Researcher: The target is a HEAT repeat domain-containing protein from Nitrospirota, possibly just one domain of it: MKRFQDMETFTDEDVEAAIVRNEPDELHLVPLIVALASSDRSFAETVCIRLVSHLDGKVRGNAVTSLGHLARRFRILDSALVRPVIERALLDPDEYVRASAKSAADEIHQFLHWDIAGHIYG

The starting nanobody, numbered sequentially along its chain, is: QVQLQESGGGLVQAGGSLRLSCAASGSVTDDAFMGWYRQAPGKQREFVAISIEGRLFYAGSVKGRFTISRDNAKNTVYLQMNSLEPEDTAVYYCNVLIGFPEYWGQGTQVTVSA

Predicted complex (target, then binder):
Amino acid sequence: MKRFQDMETFTDEDVEAAIVRNEPDELHLVPLIVALASSDRSFAETVCIRLVSHLDGKVRGNAVTSLGHLARRFRILDSALVRPVIERALLDPDEYVRASAKSAADEIHQFLHWDIAGHIYG
Amino acid sequence: QVQLQESGGGLVQAGGSLRLSCAASGSVTDDAFMGWYRQAPGKQREFVAISIEGRLFYAGSVKGRFTISRDNAKNTVYLQMNSLEPEDTAVYYCNVLIGFPEYWGQGTQVTVSA
Repeated sequence: MKRFQDMETFTDEDVEAAIVRNEPDELHLVPLIVALASSDRSFAETVCIRLVSHLDGKVRGNAVTSLGHLARRFRILDSALVRPVIERALLDPDEYVRASAKSAADEIHQFLHWDIAGHIYG
Repeated sequence: QVQLQESGGGLVQAGGSLRLSCAASGSVTDDAFMGWYRQAPGKQREFVAISIEGRLFYAGSVKGRFTISRDNAKNTVYLQMNSLEPEDTAVYYCNVLIGFPEYWGQGTQVTVSA
């Protein structure tokens, strides 16, 4: 049986260190973890916003997806910051990022009742 | 569609152990994120542990005491809870994330007496 290693708990310092290391195969997990695990919406939102313009499409896409998770968990986001991010991501050259943006737009619509320009809701 | 059923909760004395199970029915892929959250009376639901892409993450308050594991053949995630404290008293919820939407179980009560 293959044993999974226990992961470290994350602190604000662990998140900052991962951003500084800037290794996409680790960094792409950071927005997901903060959005799913943090009790501090403002911190988690800030981390996601910092990463939505990353050169790596998986890092960028996971940051966009994670904004949807924050909408679901906390029922509030900063509209002025988040709307333009999702709108730009819907037009991203990377297919993964576009799919992430569609998912986030659906979650934001469901839980915050925002309509994101450029997205068709069912 | 995914349905989740938690089990294994109960009453235990401080210092004791419990093992929670969450069986998922329906189409759950091996790459789904599976985890545990808990909610004590009068408090917000909080993160306990999660498996994301083969990596395990824990809340600081449970690190070293709780262990999450997953049996993909049975679509089941487990939470081994050791050295339980009264502050661990809560309803524990299983969570599965397969993109959107997210799925939750109905919860299982864990009560730790002094």

Modeller: All the structures and outcomes here come from computational prediction, not laboratory measurement.

Researcher: What happens with Phe57 to Leu, in the nanobody's CDR2?

Modeller: Predicted affinity decreases. Phe57 rests against the target's Ile33, and with leucine the model cannot settle on a binding position. Leucine is also hydrophobic, so the ring's size or flat shape may be what matters. The starting design remains the incumbent.

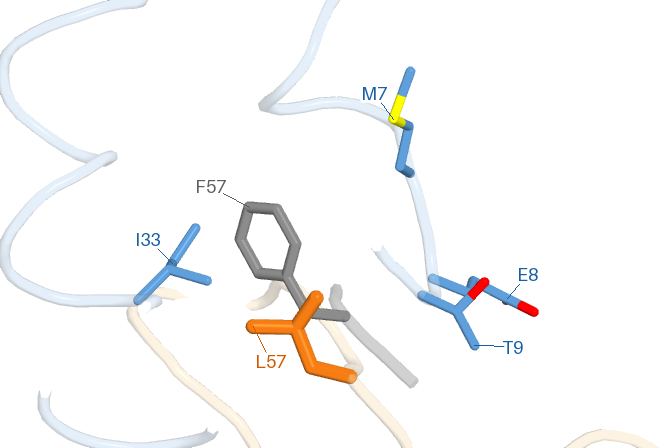
Phe57 to Leu beside target Met7, Glu8, Thr9 and Ile33, with the old side chain gray, the new one orange and target residues blue. Here and below, any dashes link polar atoms that lie close in one sampled model; the text follows the consensus of the predictions, so the two can differ.

Researcher: What about Arg55 to His in CDR2, with Phe100 to Met in CDR3?

Modeller: This mutant is predicted to bind far more tightly and becomes the incumbent. Arg55 lies against target Leu29, whereas His55 meets Gln5, and the binder's Phe57 gains contact with target Gln5 and Glu8. Met100 touches target Asp106 and Glu107, as the phenylalanine does. A closer fit to the target's N-terminal stretch could explain the gain, but neither mutation can be credited alone.

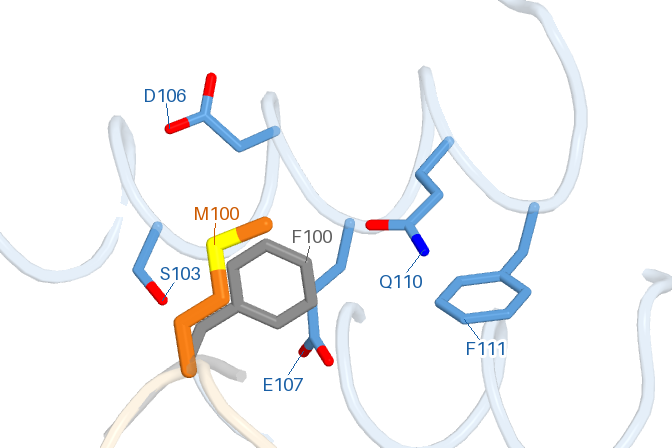
Phe100 to Met, with target Ser103, Asp106, Glu107, Gln110 and Phe111.

Researcher: On that background, what does Phe57 to Leu do alongside Glu102 to Tyr in CDR3?

Modeller: The predicted effect is strongly negative, so both are dropped. In the incumbent, Phe57 nestles among target Phe4, Gln5, Glu8, Phe10 and Ile33, while Glu102 forms a salt bridge with target Arg72. Leucine offers less surface and tyrosine lacks the charge, but the mutant has no reliable modelled arrangement to show which matters.

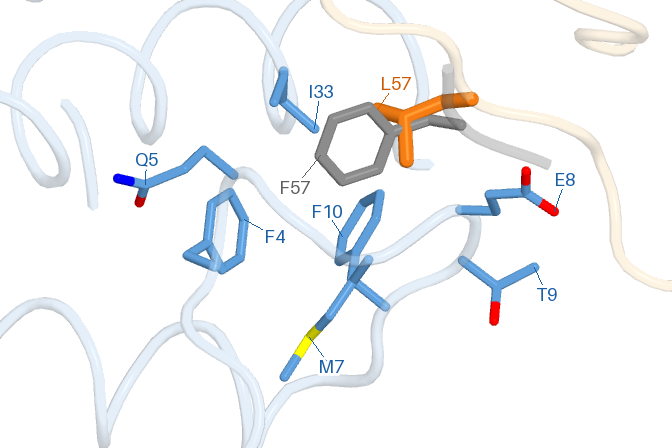
Phe57 to Leu among target Phe4, Gln5, Met7, Glu8, Thr9, Phe10 and Ile33.

Researcher: And Leu56 to Val with Tyr58 to Arg, both in CDR2?

Modeller: That pair is expected to hurt, and the incumbent stays. Position 56 only grazes the target either way. Arg58 keeps the backbone-to-backbone hydrogen bond with target Glu8 and trades tyrosine's packing there for a salt bridge. The contacts don't readily explain the decline, though a new charge pair evidently guarantees nothing.

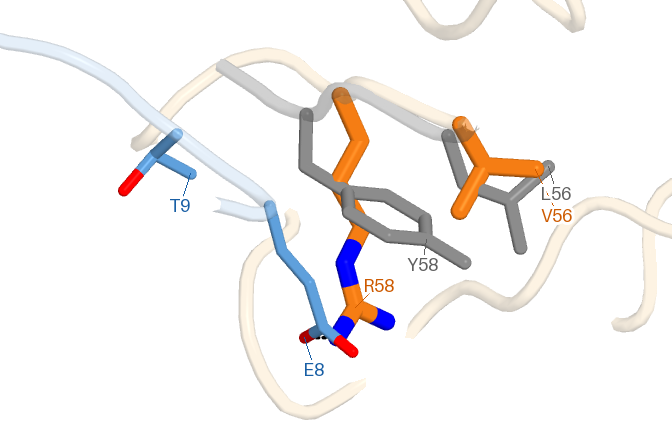
Tyr58 to Arg and Leu56 to Val, with target Glu8 and Thr9.

Researcher: How does Ile98 to Gln with Glu102 to Arg fare, in CDR3?

Modeller: Predicted affinity increases, and both carry forward. Neither residue at 98 makes lasting contact with the target. Position 102 gives up its salt bridge to target Arg72 for one with Asp106, and also packs against target Gln110, hydrogen bonding to it through backbone. Elsewhere, the binder's Tyr37, Ile52 and Asn95 pick up target Arg73, Leu32 and Arg72, respectively. Arginine plausibly suits the acidic patch, though Gln98 could contribute indirectly.

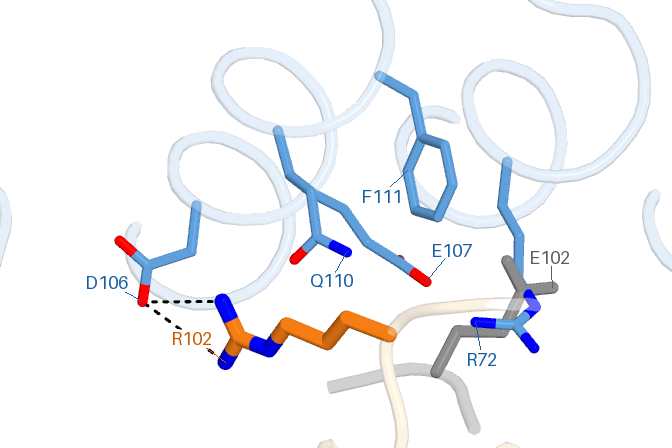
Glu102 to Arg near target Arg72, Asp106, Glu107, Gln110 and Phe111, with the old binder overlaid on the new pose.

Researcher: What about Ile52 to Val with Tyr58 to Phe, in CDR2?

Modeller: Predicted binding is essentially unchanged, so the incumbent stands. Val52 still covers target Leu32 and Ile33, and Phe58 retains the backbone bond to target Glu8. These small trims appear tolerable, as that bond needs no side-chain hydroxyl.

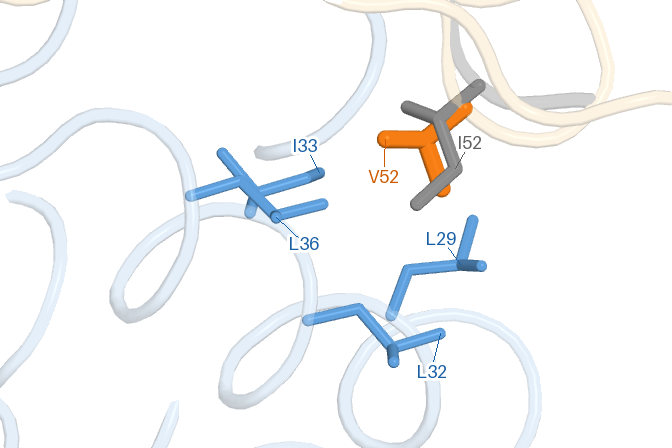
Ile52 to Val, with target Leu29, Leu32, Ile33 and Leu36.

Researcher: Suppose we combine Tyr58 to Leu with Arg102 to Gly.

Modeller: The mutant is predicted to bind much more weakly and is set aside. Leu58 preserves the backbone bond to target Glu8, but Gly102 loses arginine's hold on target Asp106 and Gln110. That loss is the likelier cause, although a cost from removing the ring at 58 can't be excluded.

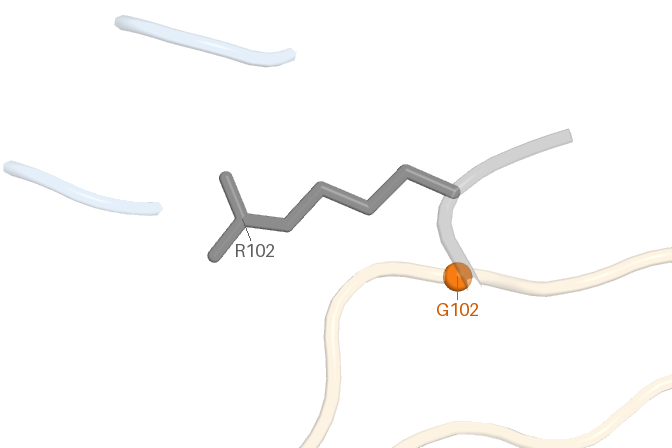
Arg102 to Gly, with the old binder overlaid on the new pose and no target residue near enough to draw.

Researcher: And Ile52 to Leu with Phe57 to Leu?

Modeller: Predicted affinity decreases sharply, and neither is kept. Leu52 holds on to target Leu32 but lets go of Ile33. Leu57 reaches target Glu8 and Ile33, missing the ring's contacts with Phe4, Gln5, Thr9 and Phe10. Both positions stay hydrophobic yet cover less of the target, which suggests that shape counts here.

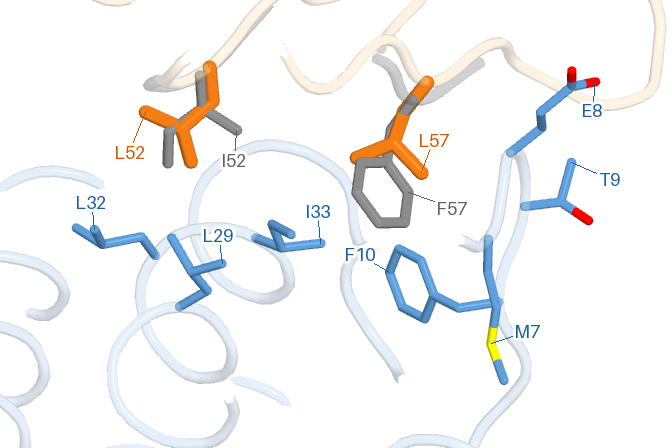
Phe57 to Leu and Ile52 to Leu, with target Met7, Glu8, Thr9, Phe10, Leu29, Leu32 and Ile33.

Researcher: What comes of Phe57 to Tyr, together with Leu97 to Met in CDR3?

Modeller: They are expected to hurt considerably, leaving the incumbent in place. Tyr57 keeps much of the ring's packing and hydrogen bonds to the backbone of target Phe4. Position 97 shifts from target Leu36 to His69, and the binder's Asn95 loses its hydrogen bond to target Arg72. Either fitting in the hydroxyl or leaving Leu36 could be costly.

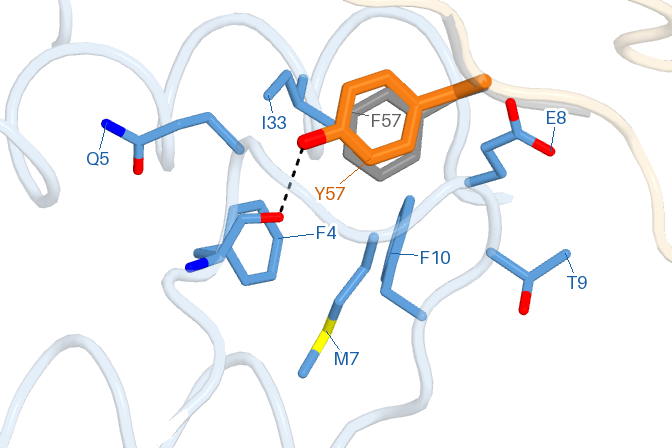
Phe57 to Tyr among target Phe4, Gln5, Met7, Glu8, Thr9, Phe10 and Ile33.

Researcher: What about Leu56 to Asn alone?

Modeller: The predicted effect is neutral, and the incumbent is retained. Leucine merely brushes target Glu8, and asparagine brushes Met7 and Glu8, while the binder's Ile50 gains contact with target Ile33. A side chain so peripheral can apparently be polar or hydrophobic.

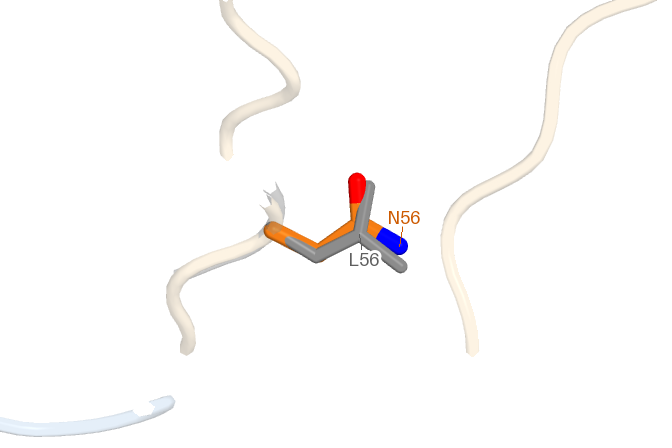
Leu56 to Asn, with no target residue close enough to show.

Researcher: And Leu97 to Val alone?

Modeller: It is predicted to bind far worse, so leucine stays. Leu97 sits against target Leu36, whereas the shorter valine hardly reaches Leu36 or His69. The binder also loses Ile52's contact with target Leu32, His55's hydrogen bond to Gln5 and Asn95's to Arg72. Since methionine also leaves Leu36, leucine's particular length and branching may help seat the whole interface.

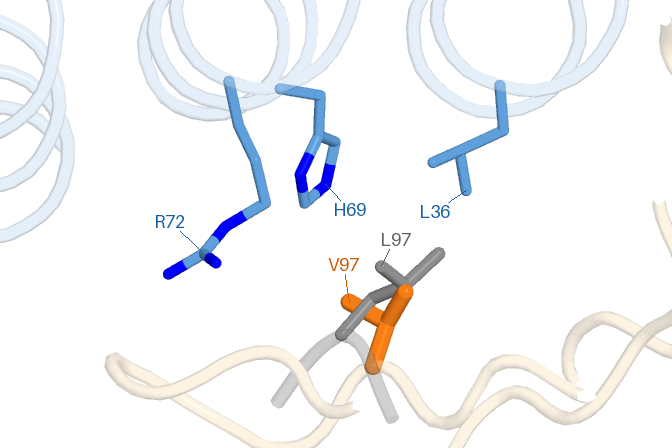
Leu97 to Val, with target Leu36, His69 and Arg72.

Researcher: What does Phe33 to Ile do, in CDR1?

Modeller: The mutant is predicted to bind better and takes over as the incumbent. Both side chains lean on target Leu36, so the differences lie elsewhere. The binder's Ile52 gains target Leu29 and its Arg102 forms a salt bridge with target Glu107, although Asn95 loses its bond to target Arg72. Perhaps the smaller side chain lets neighbouring loops settle more snugly.

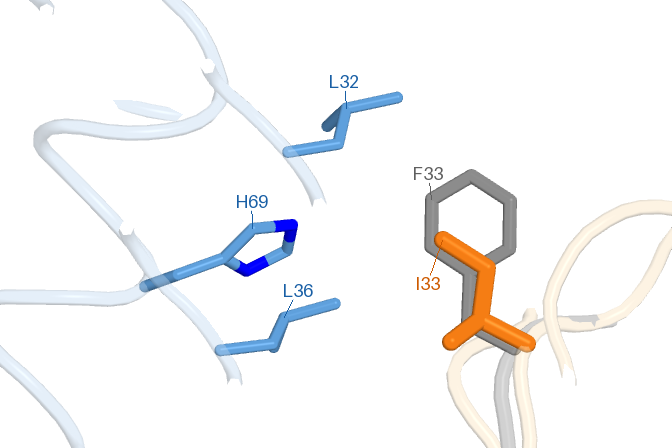
Phe33 to Ile, with target Leu32, Leu36 and His69.

Researcher: How about Ile52 to Tyr?

Modeller: The predicted effect is large and negative, so isoleucine stays. Ile52 spans target Leu29, Leu32 and Ile33, while tyrosine touches only Leu29. The binder's Glu53 also loses target Leu29, and its Phe57 loses Thr9. With valine tolerated and leucine losing Ile33, this helical surface seems to prefer a compact side chain branched near the backbone.

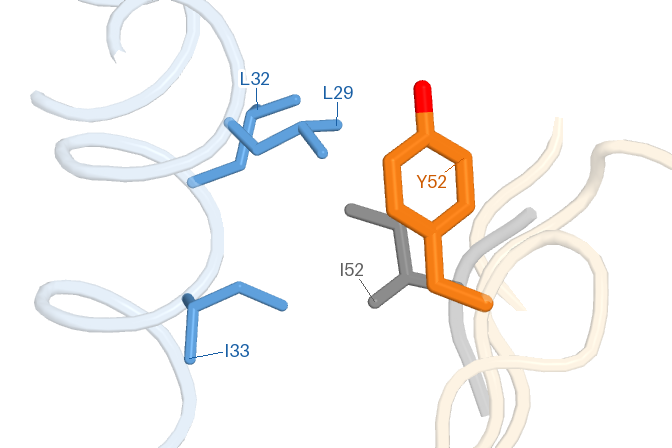
Ile52 to Tyr, with target Leu29, Leu32 and Ile33.

Researcher: And His55 to Tyr with Leu56 to Pro?

Modeller: Predicted affinity decreases steeply, and both are discarded. The incumbent's His55 packs against target Gln5 and hydrogen bonds to its backbone and to Asp6, while Leu56 skims target Glu8. The mutant's placement is too uncertain to assign contacts. Tyrosine may be too long for those bonds, or proline may distort the loop.

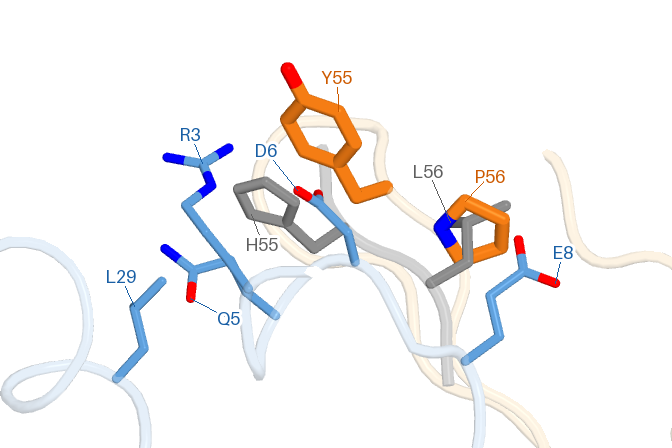
His55 to Tyr and Leu56 to Pro near target Arg3, Gln5, Asp6, Glu8 and Leu29, with the mutant overlaid on the earlier design's pose.

Researcher: What happens with Arg102 to Pro?

Modeller: It is predicted to bind more weakly, so arginine remains. Despite lying near the like-charged target Arg72, Arg102 pairs with target Glu107 and makes the backbone bond to Gln110. Proline just rests against Arg72, and the binder's Leu97 and Trp104 lose that residue, as Tyr37 loses target Arg73. Arginine's polar contacts appear to outweigh any repulsion.

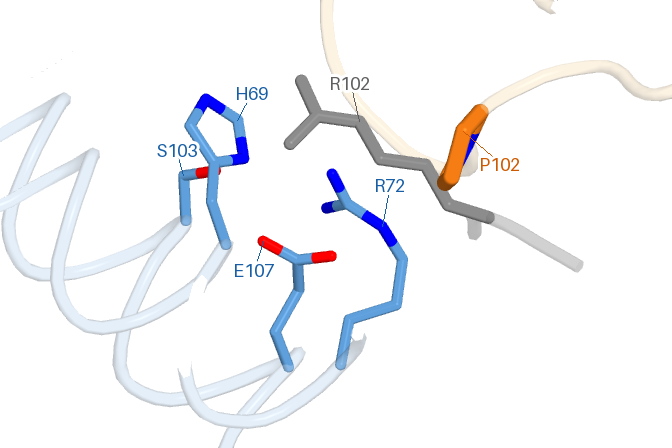
Arg102 to Pro, with target His69, Arg72, Ser103 and Glu107.

Researcher: And its neighbour, Pro101 to Leu?

Modeller: That is expected to hurt, and the incumbent holds. Proline only lightly touches target Gln110, and leucine makes no persistent contact. The binder's Met100 gains target Ser103, but Arg102 loses its bond to Gln110 and Leu97 loses target Arg72. Proline's rigidity probably positions CDR3 for those interactions.

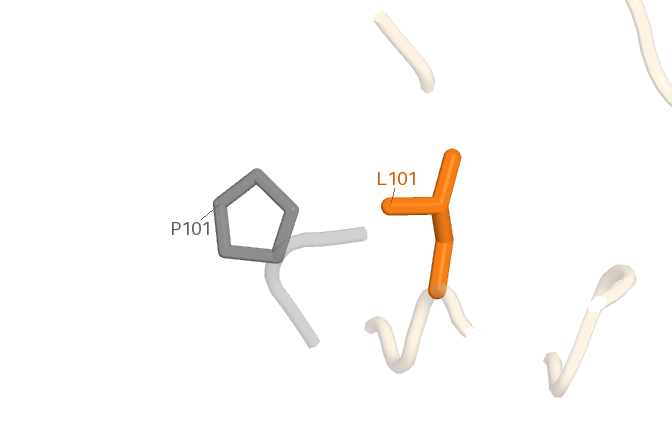
Pro101 to Leu, with the old binder overlaid on the new pose and no target residue within drawing range.

Researcher: Which design is best overall?

Modeller: The one carrying Phe33 to Ile, Arg55 to His, Ile98 to Gln, Phe100 to Met and Glu102 to Arg. It has a confidently modelled interface and is predicted to bind far better than the start.

Its sequence is: QVQLQESGGGLVQAGGSLRLSCAASGSVTDDAIMGWYRQAPGKQREFVAISIEGHLFYAGSVKGRFTISRDNAKNTVYLQMNSLEPEDTAVYYCNVLQGMPRYWGQGTQVTVSA

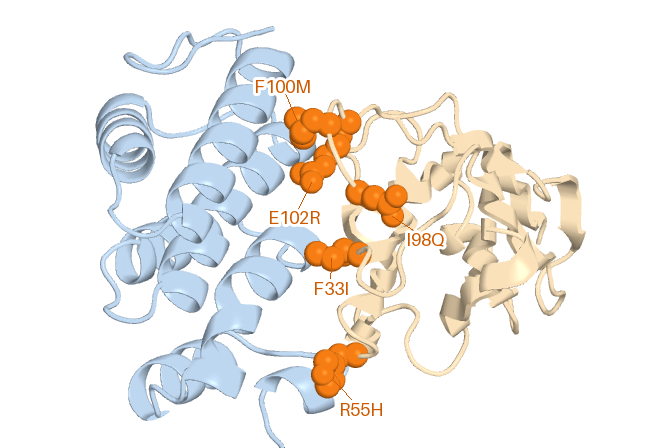
The final complex, with the target pale blue, the binder pale orange and side chains that differ from the start as orange spheres.

Researcher: So what does this target want from a binder?

Modeller: The predictions favor well-fitted hydrophobic side chains on the target's Leu29, Leu32, Ile33 and Leu36: isoleucine or valine at binder position 52, leucine at 97, and isoleucine over phenylalanine at 33. Framework residues Tyr37 and Phe47 extend that coverage to target Ala37 and Arg73.

Along the target's N-terminal stretch, they favor the binder's Phe57 ring and a backbone bond from position 58 to target Glu8, with tyrosine or phenylalanine at 58. His55 supplies hydrogen bonds, though its benefit is never separated from Met100's. Near target Asp106, Glu107 and Gln110, they favor the binder's positively charged Arg102, supported by Pro101.

They argue against leucine at 57, a bulky ring at 52, shortening 97, and replacing Pro101 or Arg102 with residues that give up the bond to target Gln110.